# Reshaping a minibinder against a DinB family protein

The target is a DinB family protein from Parcubacteria group.

Target sequence: MTNKEFFLKTMADEAPRFRKAIDALPEDKLTHKVHDRARDAGNLAAQLAVQWKAISGIVTTGTPDFDPHEMESPSKADMLEKFDKYVPKMMEDVKNASDDEWENGEASMGDWKDTRSGMSWGFLFDAIHHRGQLTTYLRAMGAQVPAIYGPSADFQN

The starting design is an 87-residue minibinder.

Starting binder sequence: DDDDDADLRAWVLYRDDDYATVDVVLTENGESLAGAVRVALDDGTARVTLENSYTGTTRTATVTFDGDSFTVVVDDDPDVRVRVPLR

Predicted complex (target, then binder):
């Protein structure tokens, strides 16, 4: 299994878990903050919905395609629509990159310089970390926290 | 009065020689229900539970591979279906 194939397989396994976390957020709690200086819950969830476009940019141009305005005042329906659009697009863009472009192609974001694979894995690990943060928000607001791992979180077959 | 029509979408998110992962989203009655399932490329049928993680609402669908494409059919409403190529 190549590194690119492992990234694709890993993200395919994780995608339902990201979607569940976003989908569990109550619509009337999108502006909720766990404290005054924290991000609101909707802003955190919107990042998890849209950041996959950043990986598309890394793979196709070497620069993350990320617009922070997409995280401003989103509805839950908007977040899920973007997730369902950006994740398959990112998966296709990674699949279409050659193994050489993936493993050796250059990427940059400000002072961060890396291979395209290195930066893309970095974004995926960061997203998994932020999913954990969103789970903490869900608990703090008294929402039900969905099972992220286990039969109800994973593939059925 | 409002939109009761179902909208069913699906994607092949990942494949190898043995299986494809098919993601499925059903939007109905203002809710989005989603699930993902692995479908073996040699025997071609799997069932998926579609769930809204906030409400707990569920439906089931059947995903069938015919050698070229997946057909997704909502079990209780078989006119709600979509076809997606393997690629």
């Amino acid at each position: 299994m190549t590194n690119k194939e492992f990234f694709l397989k890993t993200m395919a396994d994780e995608a339902p878990r990201f979607r569940k976390a976003i989908d569990a957020l109550p619509e009337d709690k999108l502006t909720h903050k766990v404290h005054d200086r924290a991000r609101d819950a909707g802003n955190l969830a919107a990042q998890l919905a849209v950041q996959w476009k950043a990986i598309s940019g890394i793979v196709t141009t070497g620069t993350p395609d990320f617009d922070p305005h997409e995280m401003e005042s989103p509805s839950k329906a908007d977040m899920l629509e973007k997730f369902d659009k950006y994740v398959p697009k990112m998966m296709e863009d990674v699949k279409n990159a050659s193994d050489d472009e993936w493993e050796n192609g250059e990427a940059s974001m400000g002072d961060w310089k890396d291979t395209r694979s290195g930066m893309s894995w970095g974004f995926l690990f960061d997203a998994i970390h932020h999913r954990g943060q969103l789970t903490t928000y869900l608990r703090a607001m008294g929402a039900q926290v969905p099972a992220i791992y286990g039969p109800s979180a994973d593939f059925q077959n | 009065d409002d939109d009761d029509d179902a909208d069913l979408r699906a994607w092949v998110l990942y494949r190898d020689d043995d299986y494809a992962t098919v993601d499925v989203v059903l939007t109905e009655n203002g809710e989005s229900l989603a699930g993902a399932v692995r479908v073996a490329l040699d025997d071609g049928t799997a069932r998926v539970t579609l769930e809204n993680s906030y409400t707990g609402t569920t439906r089931t669908a059947t995903v069938t591979f015919d050698g070229d494409s997946f057909t997704v059919v909502v079990d209780d409403d078989p006119d709600v279906r979509v076809r997606v190529p393997l690629r």

Every structure and binding outcome below is computed, not measured, and any of them could be mistaken.

## D23→Y

This change is in the binder's strand 2. In the starting design, the binder's D23 has no steady contact with the target.

The binder bearing D23→Y is predicted to engage the target more tightly than the starting design does, so it becomes the best design so far.

The new tyrosine hydrogen-bonds to the target's R19 and D84. Nearby, the binder's V25 now rests against D84, and T21 swaps the target's F155 for A12. Two contacts disappear: L13 with V87, and the backbone hydrogen bond from T49 to Q156. A likely reason for the gain is charge: aspartate is a poor neighbor for the acidic D84, while tyrosine is neutral and can still hydrogen-bond.

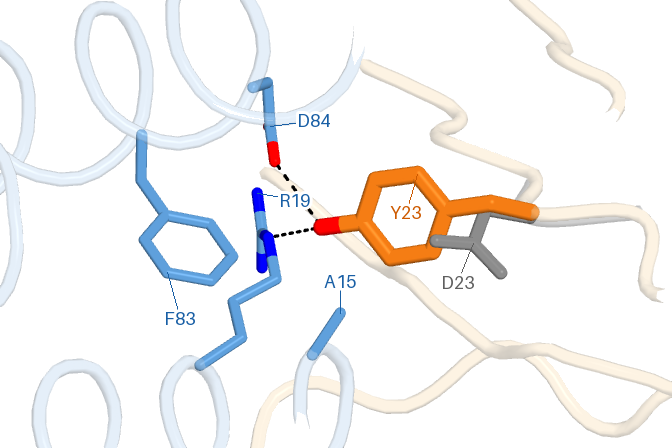
D23→Y in close-up, with the old side chain in gray, the new one in orange and the target's A15, R19, F83 and D84 in blue. These views use one predicted model apiece and draw its polar contacts as dashes; the text follows the consensus of the predictions, so the two can differ.

## T21→I

T21 is also in strand 2, where it sits against the target's A12. Isoleucine is bulkier and gives up the threonine's hydroxyl.

Status of T21→I: predicted affinity diminished versus the best design so far, which stays as it was.

I21 still rests on A12, and no other contact changes. The contacts therefore don't explain the loss.

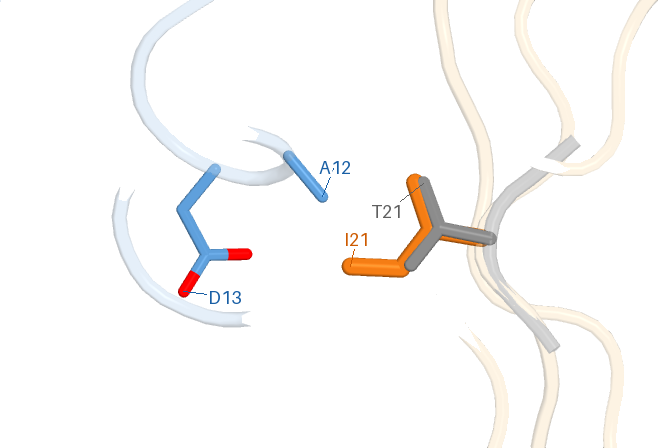
T21→I in close-up, with the target's A12 and D13.

## R9→N / S32→K / S53→E

Three changes arrive together. R9, in strand 1, only grazes the target's acidic E81 and D84. S32, in strand 3, hydrogen-bonds to the target's R19. S53, in a loop, lies against the target's K20, D23 and A24, and its backbone hydrogen-bonds to that D23.

Under R9→N / S32→K / S53→E, predicted binding to the target is much worse, and the mutant is dropped.

The model finds no trustworthy placement for this binder, so there are no new contacts to read. One plausible problem is that K32 would bring a positive charge toward the target's R19, but the trio can't show which change does the harm.

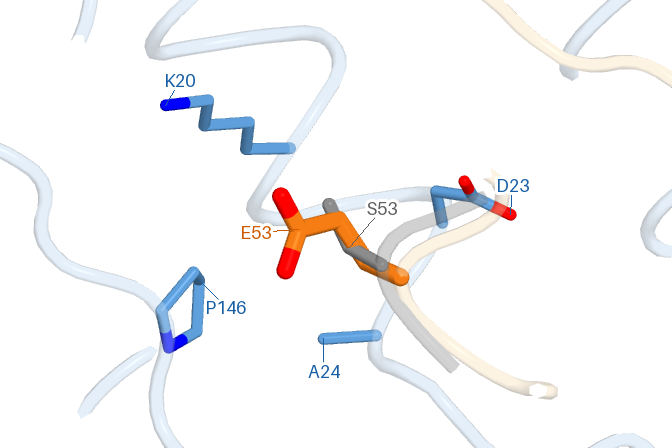
S53→E in close-up, with the target's K20, D23, A24 and P146.

## L13→M / S53→M / R87→F

L13, in strand 1, nestles against the target's A12, P88 and M91. S53 has the loop contacts just described. R87, near the end of the chain, offers a backbone hydrogen bond to the target's K95.

The binder bearing L13→M / S53→M / R87→F is predicted to engage the target far less tightly than the best design so far does, and it isn't carried forward.

Again the modelled complex is too uncertain to interpret. Nothing here separates the three changes or explains the size of the drop.

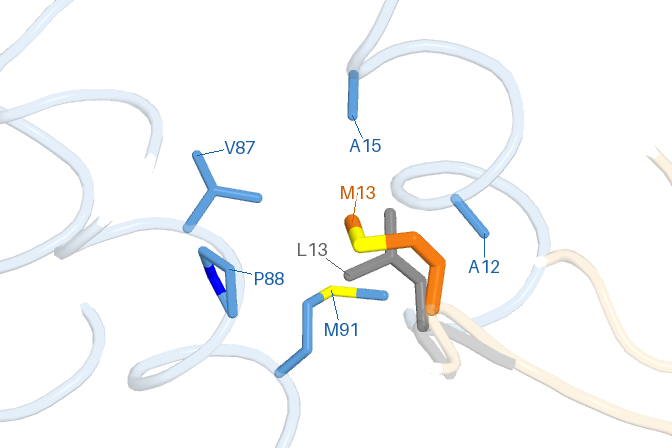
L13→M in close-up, with the mutant laid onto the earlier design's pose and the target's A12, A15, V87, P88 and M91 shown.

## R9→H / R38→I / S53→N

R9 and S53 change again, now alongside R38 in strand 3. R38 forms a salt bridge with the target's D13, even though the positively charged K9 of the target is close by.

Status of R9→H / R38→I / S53→N: predicted affinity diminished versus the best design so far, which is kept.

The binder also settles in a different pose. H9 has no steady contact, I38 lies against the target's F6, W121 and F125, and N53 hydrogen-bonds to H129. Isoleucine has no charge with which to hold D13, which may help explain why the original placement is lost, though the other two changes could contribute.

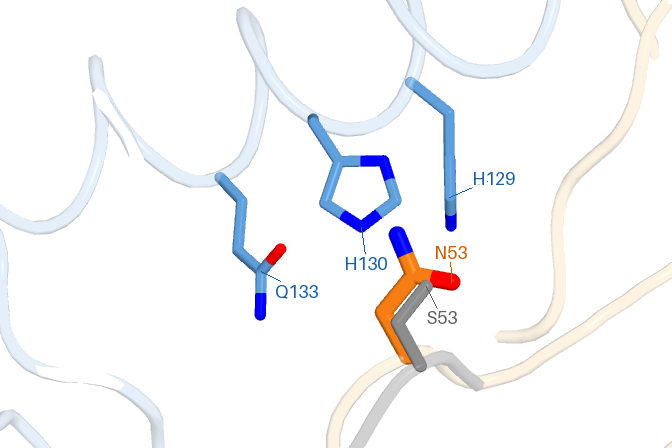
S53→N in close-up, with the old binder laid onto the new pose and the target's H129, H130 and Q133 shown.

## Y23→E / A34→L / R87→Q

Y23 is the tyrosine gained earlier, hydrogen-bonded to the target's R19 and D84. A34, in strand 3, sits against R19 as well. R87 still makes its backbone hydrogen bond to K95.

Under Y23→E / A34→L / R87→Q, predicted binding is much worse, and the best design so far stands.

No reliable pose emerges. Glutamate at position 23 would probably be repelled by D84, much as the original aspartate may have been, but the larger side chain at 34 could also be at fault.

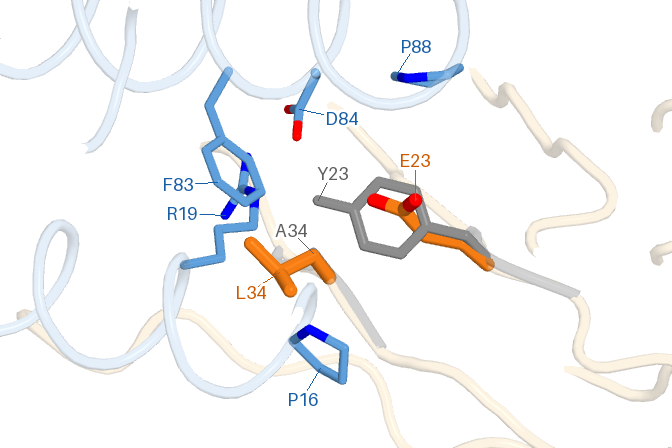
Y23→E and A34→L in close-up, with the mutant laid onto the earlier design's pose and the target's P16, R19, F83, D84 and P88 shown.

## R15→D / D16→N / V82→A

R15 ends strand 1, D16 follows in a loop, and V82 is in strand 7. None of them has a steady contact with the target.

The binder bearing R15→D / D16→N / V82→A is predicted to engage the target more tightly than the best design so far does. It takes over that place, and all three changes are carried forward.

D15 now grazes the target's K95. The backbones of V12 and L13 both hydrogen-bond to K95, while R87 gives up its own backbone bond there. Replacing a positive charge with a negative one near a lysine probably helps, though the three changes aren't tested apart.

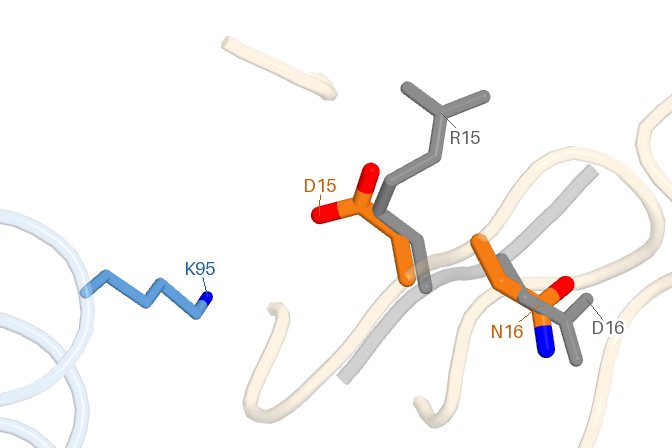
R15→D and D16→N in close-up, with the target's K95.

## T21→I / T27→Y / S69→A

T21→I returns, this time with T27→Y in strand 2 and S69→A in strand 6. T21 still rests on the target's A12; T27 and S69 have no steady contact.

Status of T21→I / T27→Y / S69→A: predicted affinity diminished versus the best design so far, which doesn't change.

Y27 gains a hydrogen bond to the target's D84, and Y23 now also lies against R19. I21 keeps A12, but Y14 loses it. The new contacts don't rescue the mutant. T21→I may be the drag, since it was also predicted to weaken binding on its own.

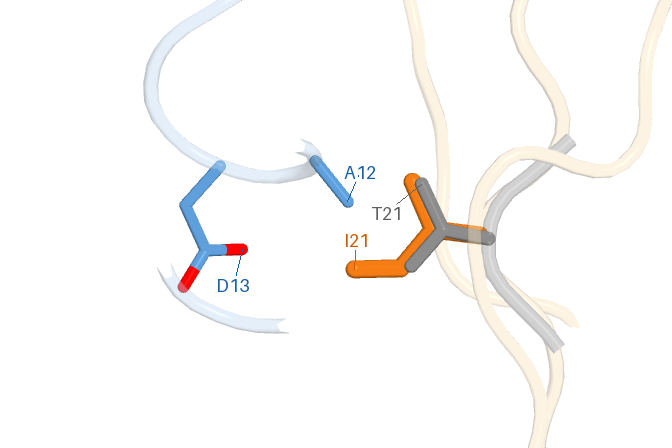
T21→I in close-up, with the target's A12 and D13.

## R9→Q / Y14→F / L33→I

R9 now has only a marginal contact with the target's D84. Y14, in strand 1, sits against the target's L8, K9 and A12. L33, in strand 3, just brushes R19.

Under R9→Q / Y14→F / L33→I, predicted binding is worse, and the mutant is set aside.

Q9 has no steady contact, F14 keeps L8 and K9 but loses A12, and I33 brushes R19 as before. S53 also loses its contacts with K20 and D23, including the backbone hydrogen bond. Glutamine has no positive charge to offer D84, which may be part of the cost.

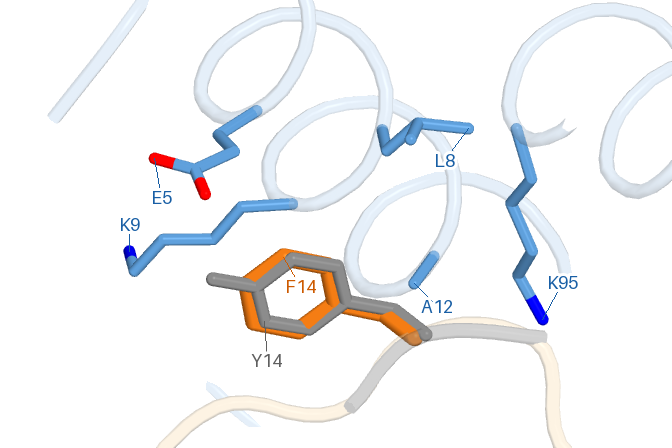
Y14→F in close-up, with the target's E5, L8, K9, A12 and K95.

## A36→T / D68→E / P85→E

A36, in strand 3, rests on the target's P16. D68, in a loop, and P85, in strand 7, have no steady contact.

The binder bearing A36→T / D68→E / P85→E is predicted to engage the target about as tightly as the best design so far does, so it isn't adopted.

T36 still rests on P16, and positions 68 and 85 remain out of contact. Y23 gains a contact with R19. With so little altered at the interface, a flat result is unsurprising.

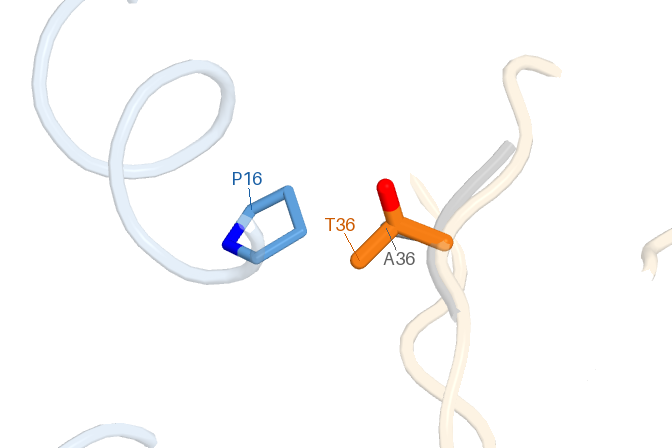
A36→T in close-up, with the target's P16.

## V25→A / S32→A / R38→H

V25, in strand 2, lies against the target's D84. S32 hydrogen-bonds to R19, and R38 holds its salt bridge with D13.

Status of V25→A / S32→A / R38→H: predicted affinity greatly diminished versus the best design so far, which remains in place.

Here the pose can be read. A25 barely reaches D84, and A32 only skims R19 and L80. H38 hydrogen-bonds to D13 and sits against F155. Alanine's side chain can't hydrogen-bond, so losing the link from S32 to R19 is a likely part of the damage, with the share of each change unknown.

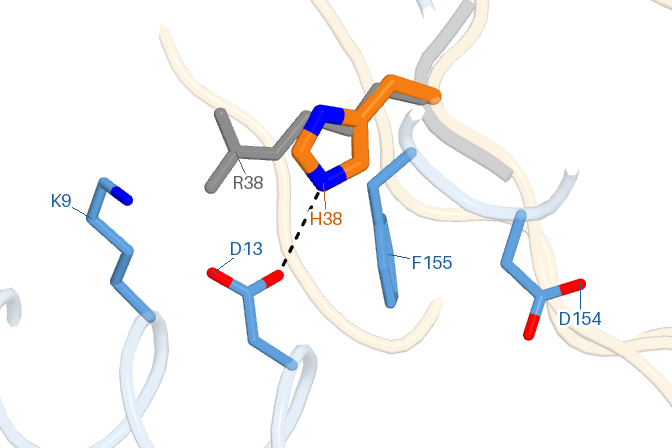
R38→H in close-up, with the target's K9, D13, D154 and F155.

## T27→Y / E28→K / S53→T

T27 and E28, both in strand 2, have no steady contact. S53 lies against the target's K20 and D23, and its backbone hydrogen-bonds to D23.

Under T27→Y / E28→K / S53→T, predicted binding is better. This mutant becomes the best design so far, with all three changes kept.

T53 keeps the backbone bond and the contacts with K20 and D23, and adds A24 and P146. Y27 only grazes E81, and K28 touches nothing steadily. Y23 gains a contact with R19, while V25 loses D84. Threonine's extra methyl group probably accounts for the wider contact at 53, but the gain belongs to the trio.

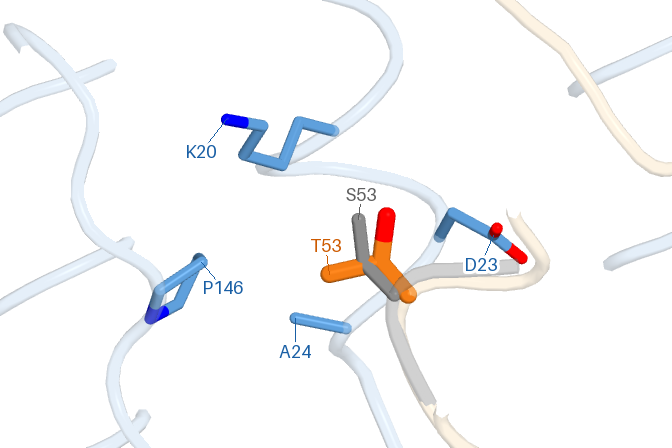
S53→T in close-up, with the target's K20, D23, A24 and P146.

## V37→I

V37, in strand 3, has no steady contact with the target. Isoleucine is slightly larger.

The binder bearing V37→I is predicted to engage the target about as tightly as the best design so far does, and it isn't carried forward.

I37 reaches the target's Q156 and N157, and T53 gains a hydrogen bond to D23. Why these extra contacts bring no predicted gain isn't clear.

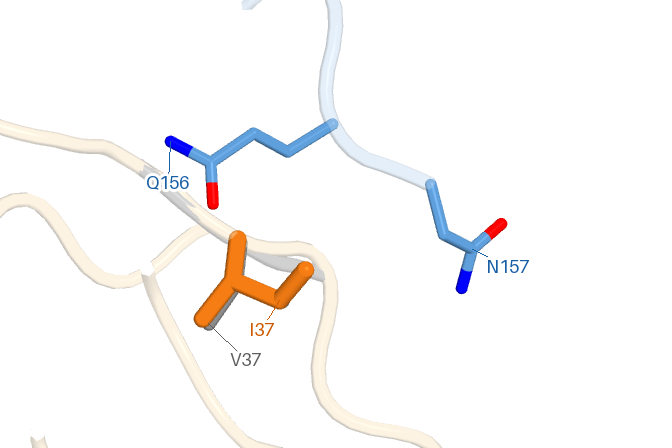
V37→I in close-up, with the target's Q156 and N157.

## V25→R / S32→A / R38→L

V25 now only grazes the target's R19 and D84. S32 and R38 still hold R19 and D13.

Status of V25→R / S32→A / R38→L: predicted affinity greatly diminished versus the best design so far, which is retained.

The model can't place this binder with confidence. Leucine can't replace the charge that R38 offers D13, a plausible contributor among three changes.

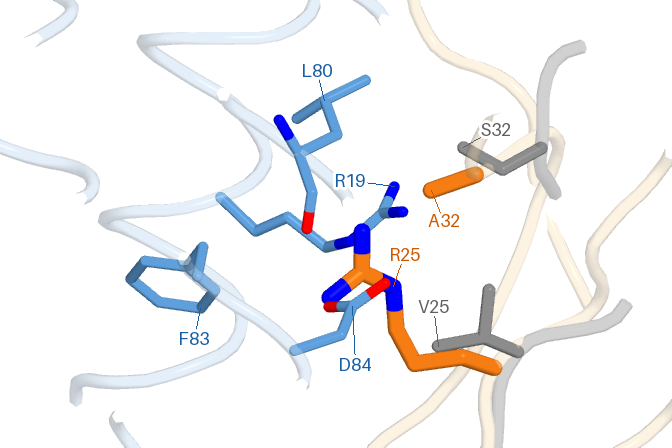
V25→R and S32→A in close-up, with the mutant laid onto the earlier design's pose and the target's R19, L80, F83 and D84 shown.

## T49→I

T49 is in strand 4 and has had no steady contact since its early backbone bond to Q156 disappeared.

Under T49→I, predicted binding is essentially unaffected, and the change isn't adopted.

I49 makes no steady contact either, which fits the flat result.

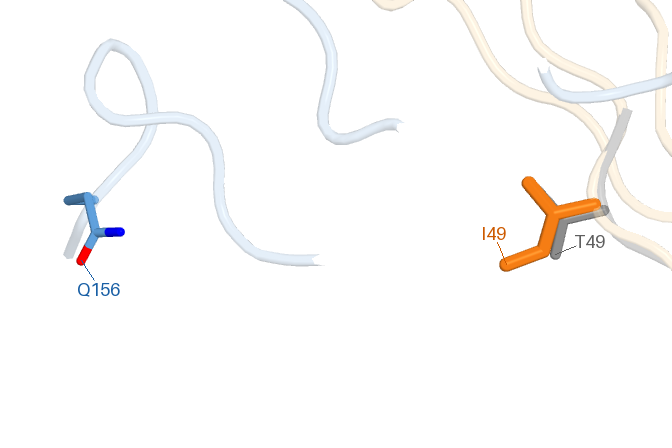
T49→I in close-up, with the target's Q156.

## The final design

The overall best is the mutant that brought in T27→Y / E28→K / S53→T, on top of D23→Y and R15→D / D16→N / V82→A. It is predicted to bind far better than the starting design.

Final binder sequence: DDDDDADLRAWVLYDNDDYATVYVVLYKNGESLAGAVRVALDDGTARVTLENTYTGTTRTATVTFDGDSFTVVVDDDPDVRARVPLR

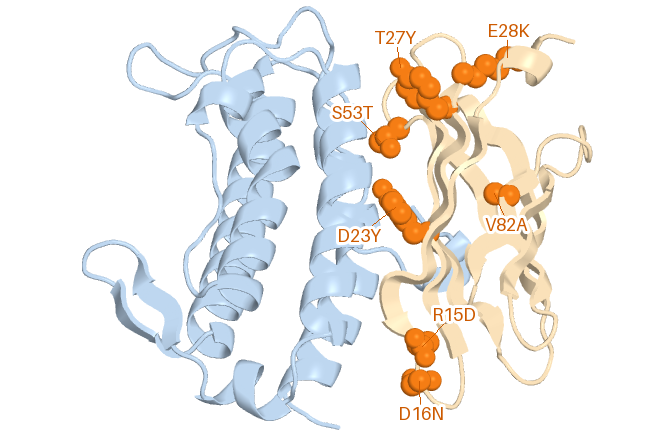
The whole final complex, with the target in pale blue, the binder in pale orange and the side chains that differ from the start as orange spheres.

## What this target wants from a binder

The predictions favor a neutral, polar aromatic at binder position 23, facing the target's R19 and D84. Tyrosine there is the clearest single gain. Acidic residues look like a poor choice: aspartate was weaker, and glutamate appeared in a mutant that failed badly.

At position 38, the predictions favor arginine, paired with the target's D13. Isoleucine, histidine and leucine all came with losses, though never alone. Position 32 seems to want a small side chain that can hydrogen-bond to R19; both lysine and alanine appeared only in mutants with large losses.

Position 53 favors a small residue, with threonine in a winning trio and glutamate, methionine and asparagine in losing ones. At position 21, threonine is preferred to isoleucine, a change tested alone.

Along strand 1, L13 and Y14 supply greasy and aromatic contact with the target's helices, and the versions with methionine and phenylalanine fared worse in company. An acidic residue at position 15 may suit the nearby K95.

Positions 37 and 49 tolerate isoleucine without predicted benefit. The broader lesson is to match charge and size to the target's neighboring residues, and not to count on extra contacts alone to improve binding.